Editing an antibody Fv against a helix-turn-helix regulator

The target is a helix-turn-helix transcriptional regulator from Enterobacterales, and the sequence used here may be a single domain of it. The site is made of helical surfaces and the loops beside them, with a mix of hydrophobic side chains, charged side chains and accessible backbone.

Target sequence: MIGLRIKEERERLSLTQQGLADAIGVAKRTFIDWEKDRTSPTAVQLSALSEIGVDVLYVVTGMRSQPVVAPYESQEKKELMDAFDDMSPEQRRAILEVGKVLTQPKPSKFAS

Starting antibody Fv: VH: DVQLQESGPSLVKPSQTLSLTCSVTGDLVEYRQWSWIRKFPGNRLEYMGFVFPGDKAFYNPSLKSRISITRDTSKNQYYLDLNSVTTEDTATYYCANFNLEYWGQGTLVTVSA VL: DIVLTQSPATLSVTPGNSVSLSCRASQSVKNYFHWYQQKSHESPRLLIKYASTLESGIPSRFSGSGSGTDFTLSINSVETEDFGMYFCQQHEALLYTFGGGTKLEIK

The two are predicted to dock like this:
């Protein structure tokens, strides 16, 4: 459980087991044992993982940290969200109505 | 479709700090690792280091006392500072993503009096 | 540091012939190993990732093989646009390192 999520985060960061172990100053064997759920990181080791960008809330709980912007979202989505924040309530409502019209279901719930 | 573009001076005097900017489009600097690499005359490539999403950086030990890699997520840019340069720092400098799949076009920096 | 030794330093070939380039690592890098091409006045271009996986958009005449310490890039029926520098690179260790390069030139 925890070990699988550590592996997922390492792979998301494109790190080898050796690379991640070196980045946080632990033996490769120790890191491998974490991924296999033989042992778990200490609180200090979780802090070290967080410093390099591991989502330690996800590792411990299975729940992603609440993102400001999703890491894999496009620049276009960020620009749209920024523009939306600058809109008046009336403008926001209008954009939401346009979004509904443009995303009428054809087995897809995905918007721009 | 990630694109990277280096910018900065093409000529730096010995003992000064070499400062370069990489502008990134098509991805968010905040959420990935980003690299600096250089190619010396004679075609030798050297990996200089990278910055983590957690804002910690890793540096090539040969450069550790002189190098700084930082970022500005509001501008979607990251930076190289190399202190106390000598003529041996003359090279073409590249920014790239962590997996070295996407490279900038490179910028030649000459260190000379 | 993991040292990558490329051989030969220069390889002369007539277009249409096939060639192989060698890269040897000072210790095992498993398959955490890439090949790059760099032509004059261009940035390096990723050809082969993870020792043997062809990068999207790279012609199928390129292939990679090997694991651990010994790696080979093969170019079947070299074309005129293939001339230039070829570099190997490992990413097993956090400090990435490159080979010294092989220059592929017309015979």
């Amino acid at each position: 459980m925890i070990g699988l999520r550590i592996k997922e985060e390492r792979e998301r960061l494109s790190l080898t087991q050796q690379g991640l172990a070196d980045a946080i100053g632990v033996a490769k064997r120790t890191f491998i044992d974490w991924e296999k759920d033989r042992t778990s990181p200490t609180a200090v080791q979780l802090s070290a993982l967080s410093e390099i960008g591991v989502d330690v809330l996800y590792v411990v709980t299975g729940m992603r940290s609440q993102p400001v912007v999703a890491p894999y979202e496009s620049q276009e989505k960020k620009e749209l969200m920024d523009a939306f924040d600058d809109m008046s309530p009336e403008q926001r409502r209008a954009i939401l109505e346009v979004g509904k019209v443009l995303t009428q279901p054809k087995p897809s719930k995905f918007a721009s | 479709d990630v694109q990277l573009q280096e910018s900065g001076p093409s000529l730096v005097k010995p003992s000064q700090t070499l400062s370069l900017t990489c502008s990134v489009t098509g991805d968010l600097v905040e959420y990935r690792q980003w690299s600096w690499i250089r190619k010396f005359p004679g075609n030798r490539l050297e990996y200089m280091g990278f910055v983590f999403p957690g804002d910690k950086a890793f540096y090539n030990p040969s450069l550790k006392s002189r190098i700084s890699i930082t970022r500005d997520t509001s501008k979607n840019q990251y930076y190289l500072d190399l202190n106390s340069v000598t003529t041996e720092d003359t090279a073409t400098y590249y920014c790239a993503n962590f997996n070295l799949e996407y490279w900038g076009q490179g910028t030649l920096v000459t260190v000379s009096a | 540091d993991i040292v990558l030794t490329q051989s030969p330093a220069t390889l002369s070939v007539t277009p249409g012939n096939s060639v192989s380039l060698s890269c040897r690592a000072s210790q095992s890098v498993k398959n955490y190993f890439h090949w790059y091409q760099q032509k004059s006045h261009e940035s390096p271009r990723l050809l082969i990732k993870y020792a043997s996986t062809l990068e999207s958009g790279i012609p199928s005449r390129f292939s990679g093989s090997g694991s651990g310490t010994d790696f080979t890039l093969s170019i079947n029926s070299v074309e005129t646009e293939d001339f230039g520098m070829y570099f190997c690179q490992q990413h097993e260790a956090l400090l990435y390192t490159f080979g010294g390069g092989t220059k592929l030139e017309i015979k």

Every structure and outcome here is computed rather than measured, with the effect of each edit inferred from a predicted interface. Binder residues carry the label VH or VL, and residues without a chain label belong to the target. Numbering runs sequentially along each chain and follows no antibody scheme.

In the starting model, VH Gln33 lies against Leu13 and hydrogen bonds to its backbone, with VH Pro53 also touching that leucine. VH Phe98 covers Ser14 and Leu15, and VH Asn99 hydrogen bonds to Ser14. VH Phe52 sits among Leu15, Ala23 and Ile52, VH Lys56 bonds to the backbone of Ala23, and VH Tyr31 rests on Val69. VL Tyr32 meets Thr16, and VL Leu94 meets Gly19 and Ala23. VL Glu92 bonds to Thr16 through its backbone and forms a salt bridge with Lys28, which also lies near VL Lys30.

Trial 1 is VH Phe98Lys, which the calculation strongly disfavors. In the starting design this CDR-H3 ring lies on the target loop at Ser14 and Leu15. The variant has no reliable pose, so its contacts are unknown, but a flexible, charged side chain is probably a poor cover for a leucine. The starting design stays.

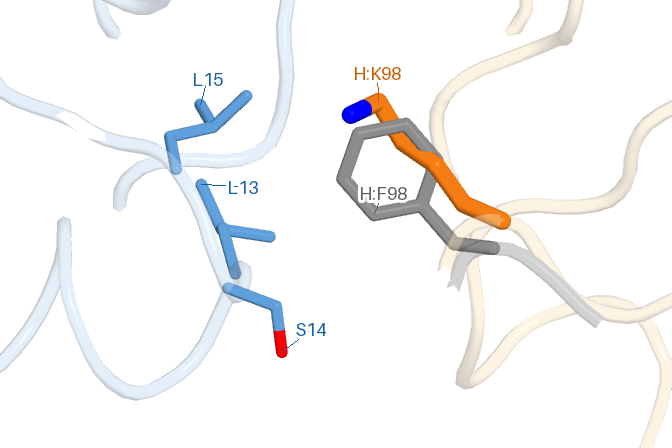
VH Phe98Lys laid onto the earlier pose near Leu13, Ser14 and Leu15, with the old side chain gray, the new one orange and target residues blue. Only one of the repeated predictions is pictured each time, with dashes for its possible hydrogen bonds; the description keeps to bonds found in a majority of the models.

Trial 2, VL Lys30Glu, is favored by the calculation. The lysine in CDR-L1 holds a positive charge close to the target's Lys28, whereas the glutamate forms a salt bridge with it. Turning a repulsion into an attraction is the likely source of the gain, and this variant becomes the best design so far.

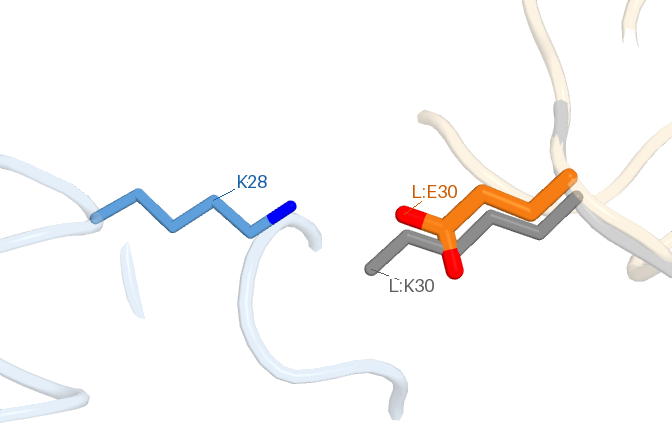
VL Lys30Glu beside the target's Lys28.

Trial 3 makes VL Leu94Arg, and the calculation disfavors it heavily. The CDR-L3 leucine lies along a target helix at Gly19, Asp22 and Ala23, while the arginine variant cannot be placed with confidence. Although Asp22 offers an opposite charge, the shallow glycine and alanine surface may not accommodate so long and polar a side chain. The leucine is kept.

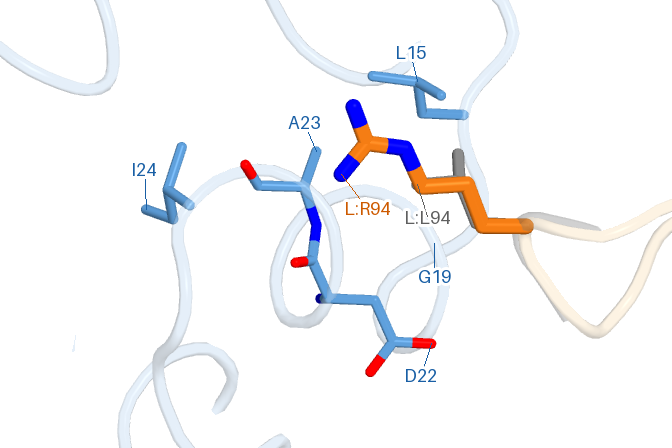
VL Leu94Arg laid onto the earlier pose near Gly19, Asp22 and Ala23.

Trial 4, VH Gly54Glu, is strongly disfavored. The CDR-H2 glycine only grazes Ser50, Glu51, Ile52 and Gly53, where a target helix runs into a loop. No dependable pose emerges with glutamate. Repulsion from Glu51 is a plausible cause, and the edit is dropped.

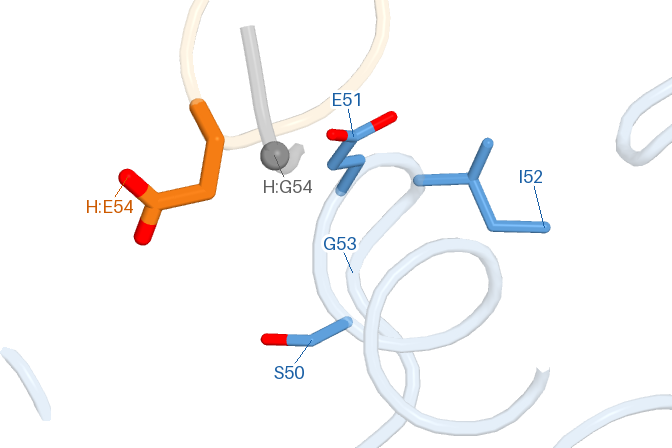
VH Gly54Glu laid onto the earlier pose near Ser50, Glu51, Ile52 and Gly53.

Trial 5 combines VH Phe52Asp/VL Tyr32Phe and is disfavored by a wide margin. Beforehand, VH Phe52 in CDR-H2 contacts Leu15, Ala23 and Ile52, and VL Tyr32 in CDR-L1 rests on Thr16. Afterward the pose is uncertain. Putting a carboxylate on a hydrophobic patch looks more disruptive than removing a hydroxyl from a ring, but the trial cannot separate the two. Neither is kept.

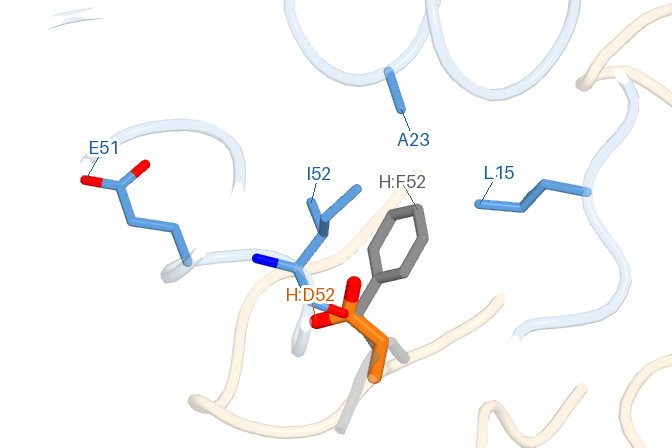
VH Phe52Asp laid onto the earlier pose near Leu15, Ala23, Glu51 and Ile52.

Trial 6 is VH Gly54Val, which the calculation favors. Where glycine hardly reaches the target, valine settles against Ile52 and Gly53, probably filling spare room with a compact nonpolar group. VH Lys56 exchanges its bond to Ala23 for contact with Ile52, VH Phe52 leaves Leu15 and Ala23, and the backbone of VL Leu94 gains a hydrogen bond to Asp22. The valine joins VL Glu30 in the best design so far.

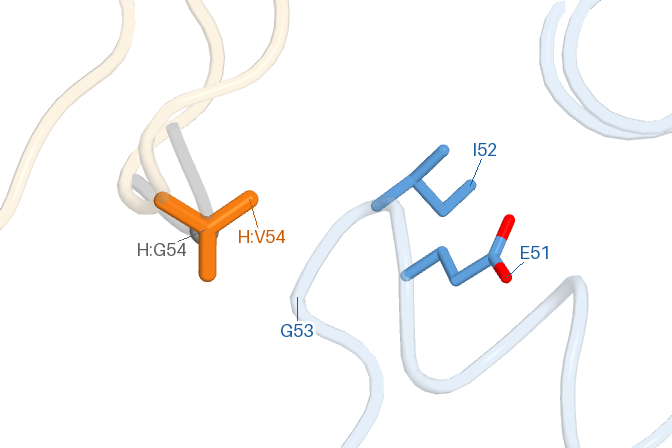
VH Gly54Val near Glu51, Ile52 and Gly53, with the old binder laid onto the new pose.

Trial 7, VH Gln33Leu, is strongly disfavored by the calculation. Both side chains touch Leu13 from CDR-H1, but leucine has no amide with which to bond to the target backbone. The pose shifts, and the bond from VL Leu94 to Asp22 also disappears. The glutamine seems to help position the binder, and it stays.

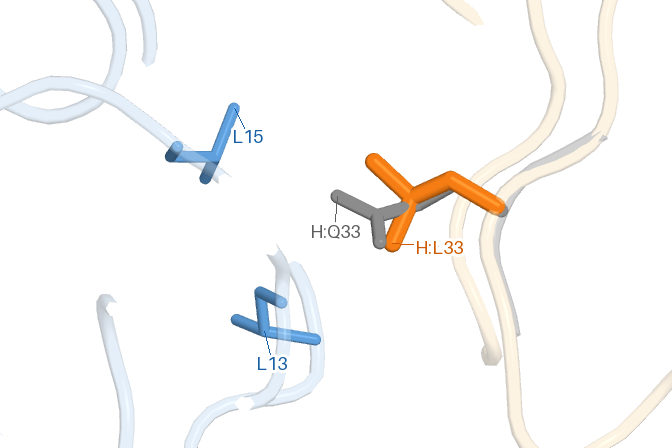
VH Gln33Leu near Leu13 and Leu15, with the old binder laid onto the new pose.

Trial 8 makes VL Leu94Ile, and the calculation is essentially indifferent. Isoleucine preserves the contacts with Gly19, Asp22 and Ala23 and the bond from its own backbone to Asp22. This helix face appears to accept either aliphatic shape. The best design so far keeps leucine.

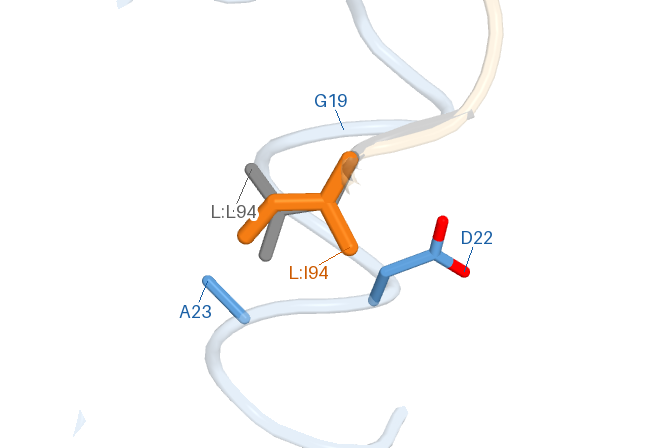
VL Leu94Ile near Gly19, Asp22 and Ala23, with the old binder laid onto the new pose.

Trial 9, VH Glu30Arg/Val54Thr, is favored. Threonine is shaped like valine but carries a hydroxyl, and in place of contact with Ile52 and Gly53 it lies against Glu51 and hydrogen bonds to that residue's backbone. The pose shifts, VH Lys56 gains packing and a salt bridge with Glu51, and VH Pro53 leaves Leu13. VH position 30, in CDR-H1, makes no lasting contact before or after. The contacts point toward the threonine, but the charge reversal could also contribute. Both edits are carried forward.

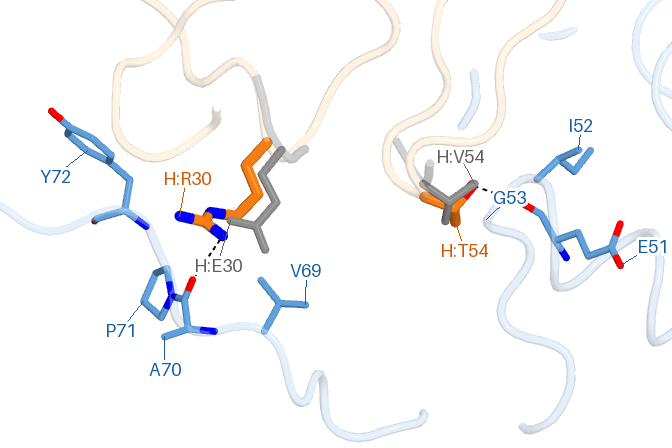
VH Glu30Arg/Val54Thr with Glu51 to Gly53 and Val69 to Tyr72 of the target.

Trial 10, VL His91Asn, is neither favored nor disfavored. Histidine and asparagine alike only brush Thr16 from CDR-L3, so there is little contact to gain or lose. The histidine remains.

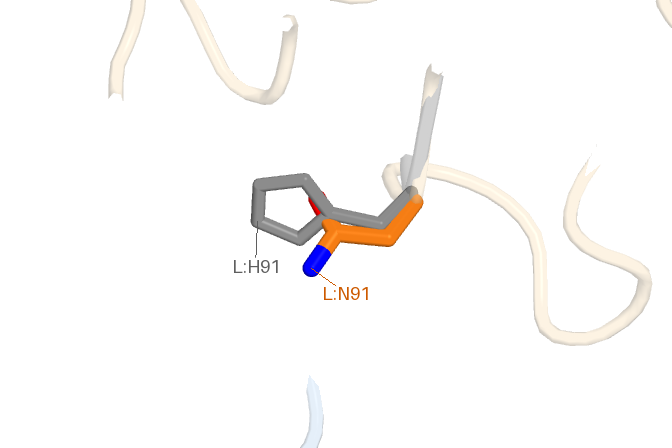
VL His91Asn, with the old binder laid onto the new pose and no target residue close enough to draw.

Trial 11 pairs VL Ala93Thr/Leu94Pro, which the calculation strongly disfavors. The alanine only skims the target helix, while threonine contacts Gln18 and hydrogen bonds to Asp22. Proline, however, retains only Gly19 from the leucine's contacts and has no backbone NH to offer Asp22. In the shifted pose, VH Gln33 and VH Pro53 gain packing with Leu13, and VH Lys56 leaves Ile52. The losses at the proline may outweigh the new contacts, though neither edit is tested alone. Both are dropped.

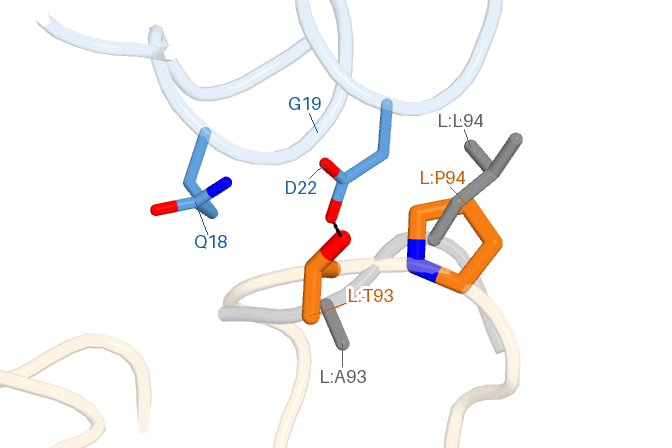
VL Ala93Thr/Leu94Pro near Gln18, Gly19 and Asp22, with the old binder laid onto the new pose.

Trial 12 is VH Thr54Asn, and the calculation disfavors it. Asparagine still bonds to the backbone of Glu51, but leans on Ile52 instead of Glu51. The hydrogen bond alone therefore seems insufficient, and the compact, beta-branched shape that threonine shares with valine may matter too. Threonine stays.

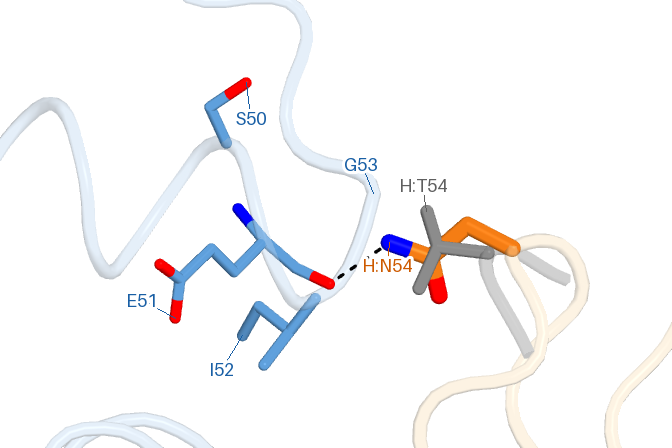
VH Thr54Asn beside Ser50, Glu51, Ile52 and Gly53.

Trial 13, VH Lys56Val/Asn99Ser, comes out about level. Valine still touches Glu51 but gives up the salt bridge and the contact with Ile52. In CDR-H3, the asparagine by now only grazes Ser14, and serine makes no consistent contact. VH Phe52 regains Leu15, which may compensate, or the salt bridge may simply be worth little. The pair is not adopted.

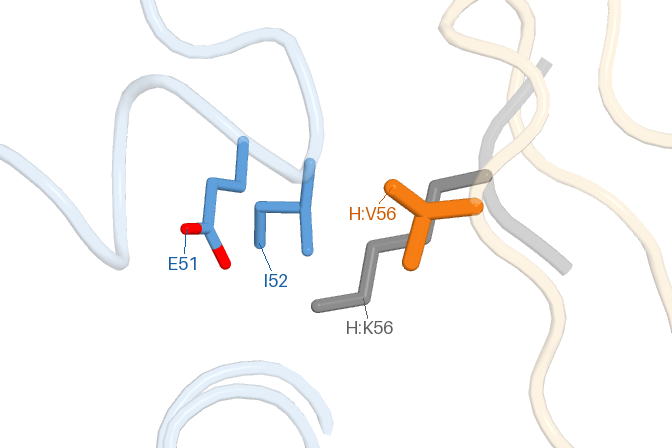
VH Lys56Val beside Glu51 and Ile52.

Trial 14 makes VH Arg30Thr, and the calculation shows no clear preference. Neither residue holds a contact with the target, and VH Lys56 slips off Ile52 at no evident cost. Arginine itself thus seems unnecessary for the gain in trial 9, although removing the glutamate may have helped. The best design so far is unchanged.

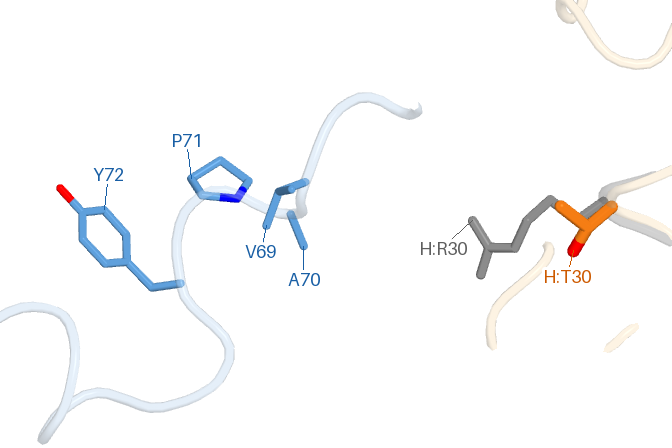
VH Arg30Thr with Val69, Ala70, Pro71 and Tyr72.

Trial 15 repeats VH Gln33Leu on the present background, where it is disfavored. The hydrogen bond to the backbone of Leu13 again gives way to nonpolar contact. VH Pro53 also returns to Leu13, while VH Lys56 loses Ile52. The penalty is smaller than in trial 7, but the same direction on both backgrounds suggests that packing cannot replace this bond. Glutamine is retained.

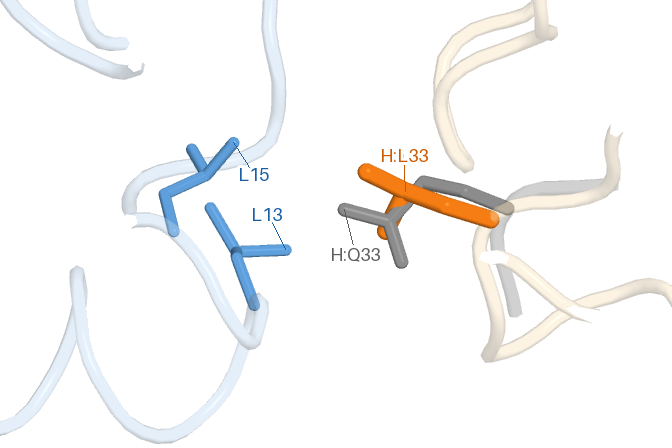
VH Gln33Leu beside Leu13 and Leu15.

Trial 16, VL Phe33Leu, is roughly neutral in the calculation. This CDR-L1 position does not steadily engage the target with either side chain. A new contact between VH Tyr31 and Pro71 brings no evident benefit, and the edit is left out.

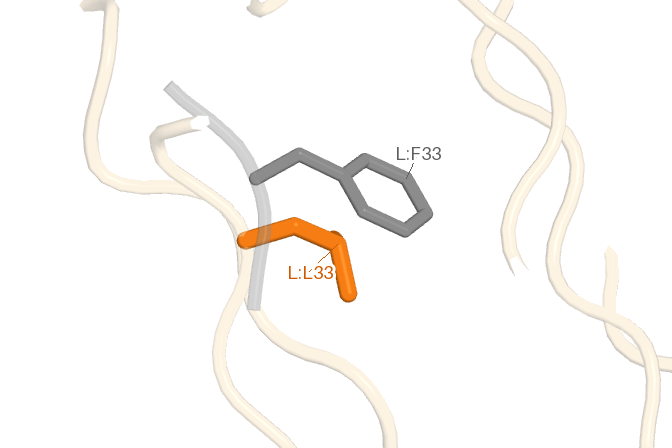
VL Phe33Leu, with no target residue close enough to draw.

Trial 17 combines VH Tyr31Lys/VL Leu94Ser and is disfavored by the calculation. VH Tyr31 has no stable contact at this stage, and the lysine scarcely reaches Asp86. The serine keeps both packing and the backbone bond with Asp22 and adds a bond to the backbone of Gly19, but it loses the leucine's packing against Gly19 and Ala23. The pose shifts, bringing VH Leu28 onto Asp86 and VH Phe52 onto Leu15 and Ala23. Lost nonpolar cover at VL position 94 would fit the other variants there, though the lysine may share the blame. Neither edit is kept.

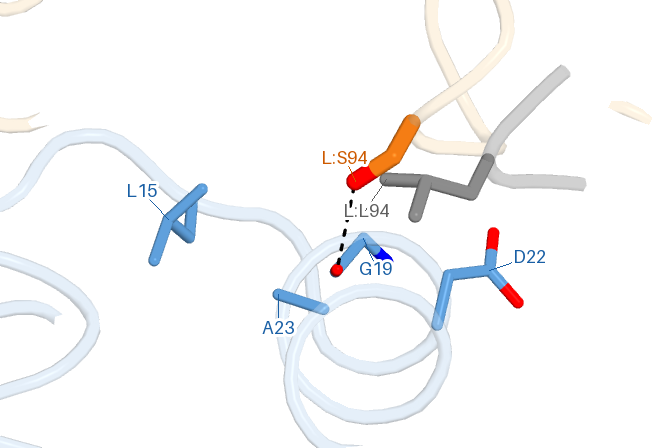
VL Leu94Ser beside Leu15, Gly19, Asp22 and Ala23.

Trial 18, VH Arg30Asn/VL Tyr32Arg, is neither favored nor disfavored. VH position 30 still has no persistent contact, and VL Arg32 rests on Thr16 as the tyrosine does. The long stem of arginine may stand in for the ring, suggesting that this contact need not be aromatic. The edits are not carried forward.

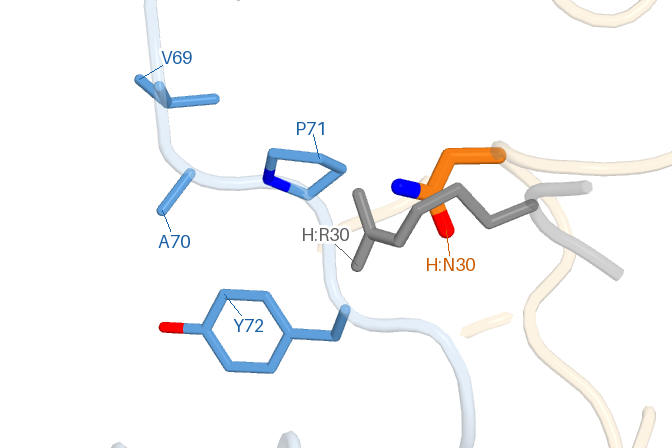
VH Arg30Asn with Val69, Ala70, Pro71 and Tyr72.

The best design overall is the one from trial 9, carrying VH Glu30Arg/Gly54Thr and VL Lys30Glu relative to the start. The calculation strongly favors it over the starting design, and its interface is predicted with confidence.

Final design: VH: DVQLQESGPSLVKPSQTLSLTCSVTGDLVRYRQWSWIRKFPGNRLEYMGFVFPTDKAFYNPSLKSRISITRDTSKNQYYLDLNSVTTEDTATYYCANFNLEYWGQGTLVTVSA VL: DIVLTQSPATLSVTPGNSVSLSCRASQSVENYFHWYQQKSHESPRLLIKYASTLESGIPSRFSGSGSGTDFTLSINSVETEDFGMYFCQQHEALLYTFGGGTKLEIK

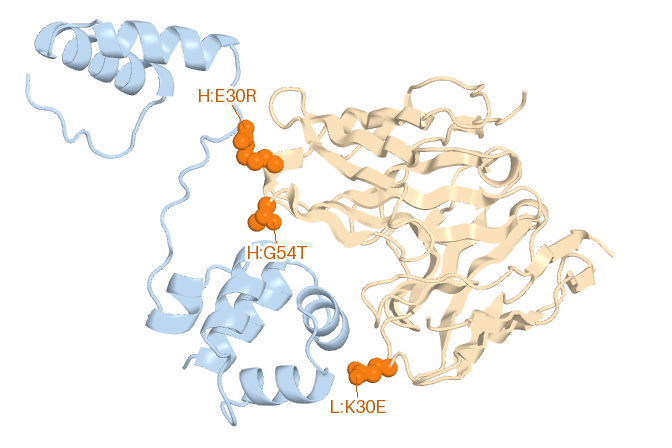
The whole final complex, with the target pale blue, the binder pale orange and the side chains that differ from the start as orange spheres.

Against this target, the predictions favor acidic side chains facing Lys28. VL Glu30 has direct support, and VL Glu92, which is never edited, pairs with the same lysine while its backbone bonds to Thr16 and Gly19. At the helix end around Glu51 and Ile52, they favor a small beta-branched residue at VH position 54: valine improves on glycine, and the best design has threonine bonding to the target backbone. The stretch from Leu13 to Leu15 is best served by the hydrogen bond of VH Gln33 and the ring of VH Phe98. The helix face at Gly19 and Ala23 suits leucine or isoleucine at VL position 94, with a backbone NH free for Asp22. A hydrophobic residue at VH position 52 is probably worth keeping, though that evidence comes from a paired edit.

There appears to be more freedom at VH positions 30, 56 and 99 and VL positions 32, 33 and 91, at least for the replacements tried. The predictions argue against lysine at VL position 30 or VH position 98, glutamate or asparagine at VH position 54, leucine at VH position 33, and arginine at VL position 94, where proline and serine are also suspect. Overall, they favor a binder that complements the charge of Lys28, bonds to the target's exposed backbone and keeps charged groups off its nonpolar patches.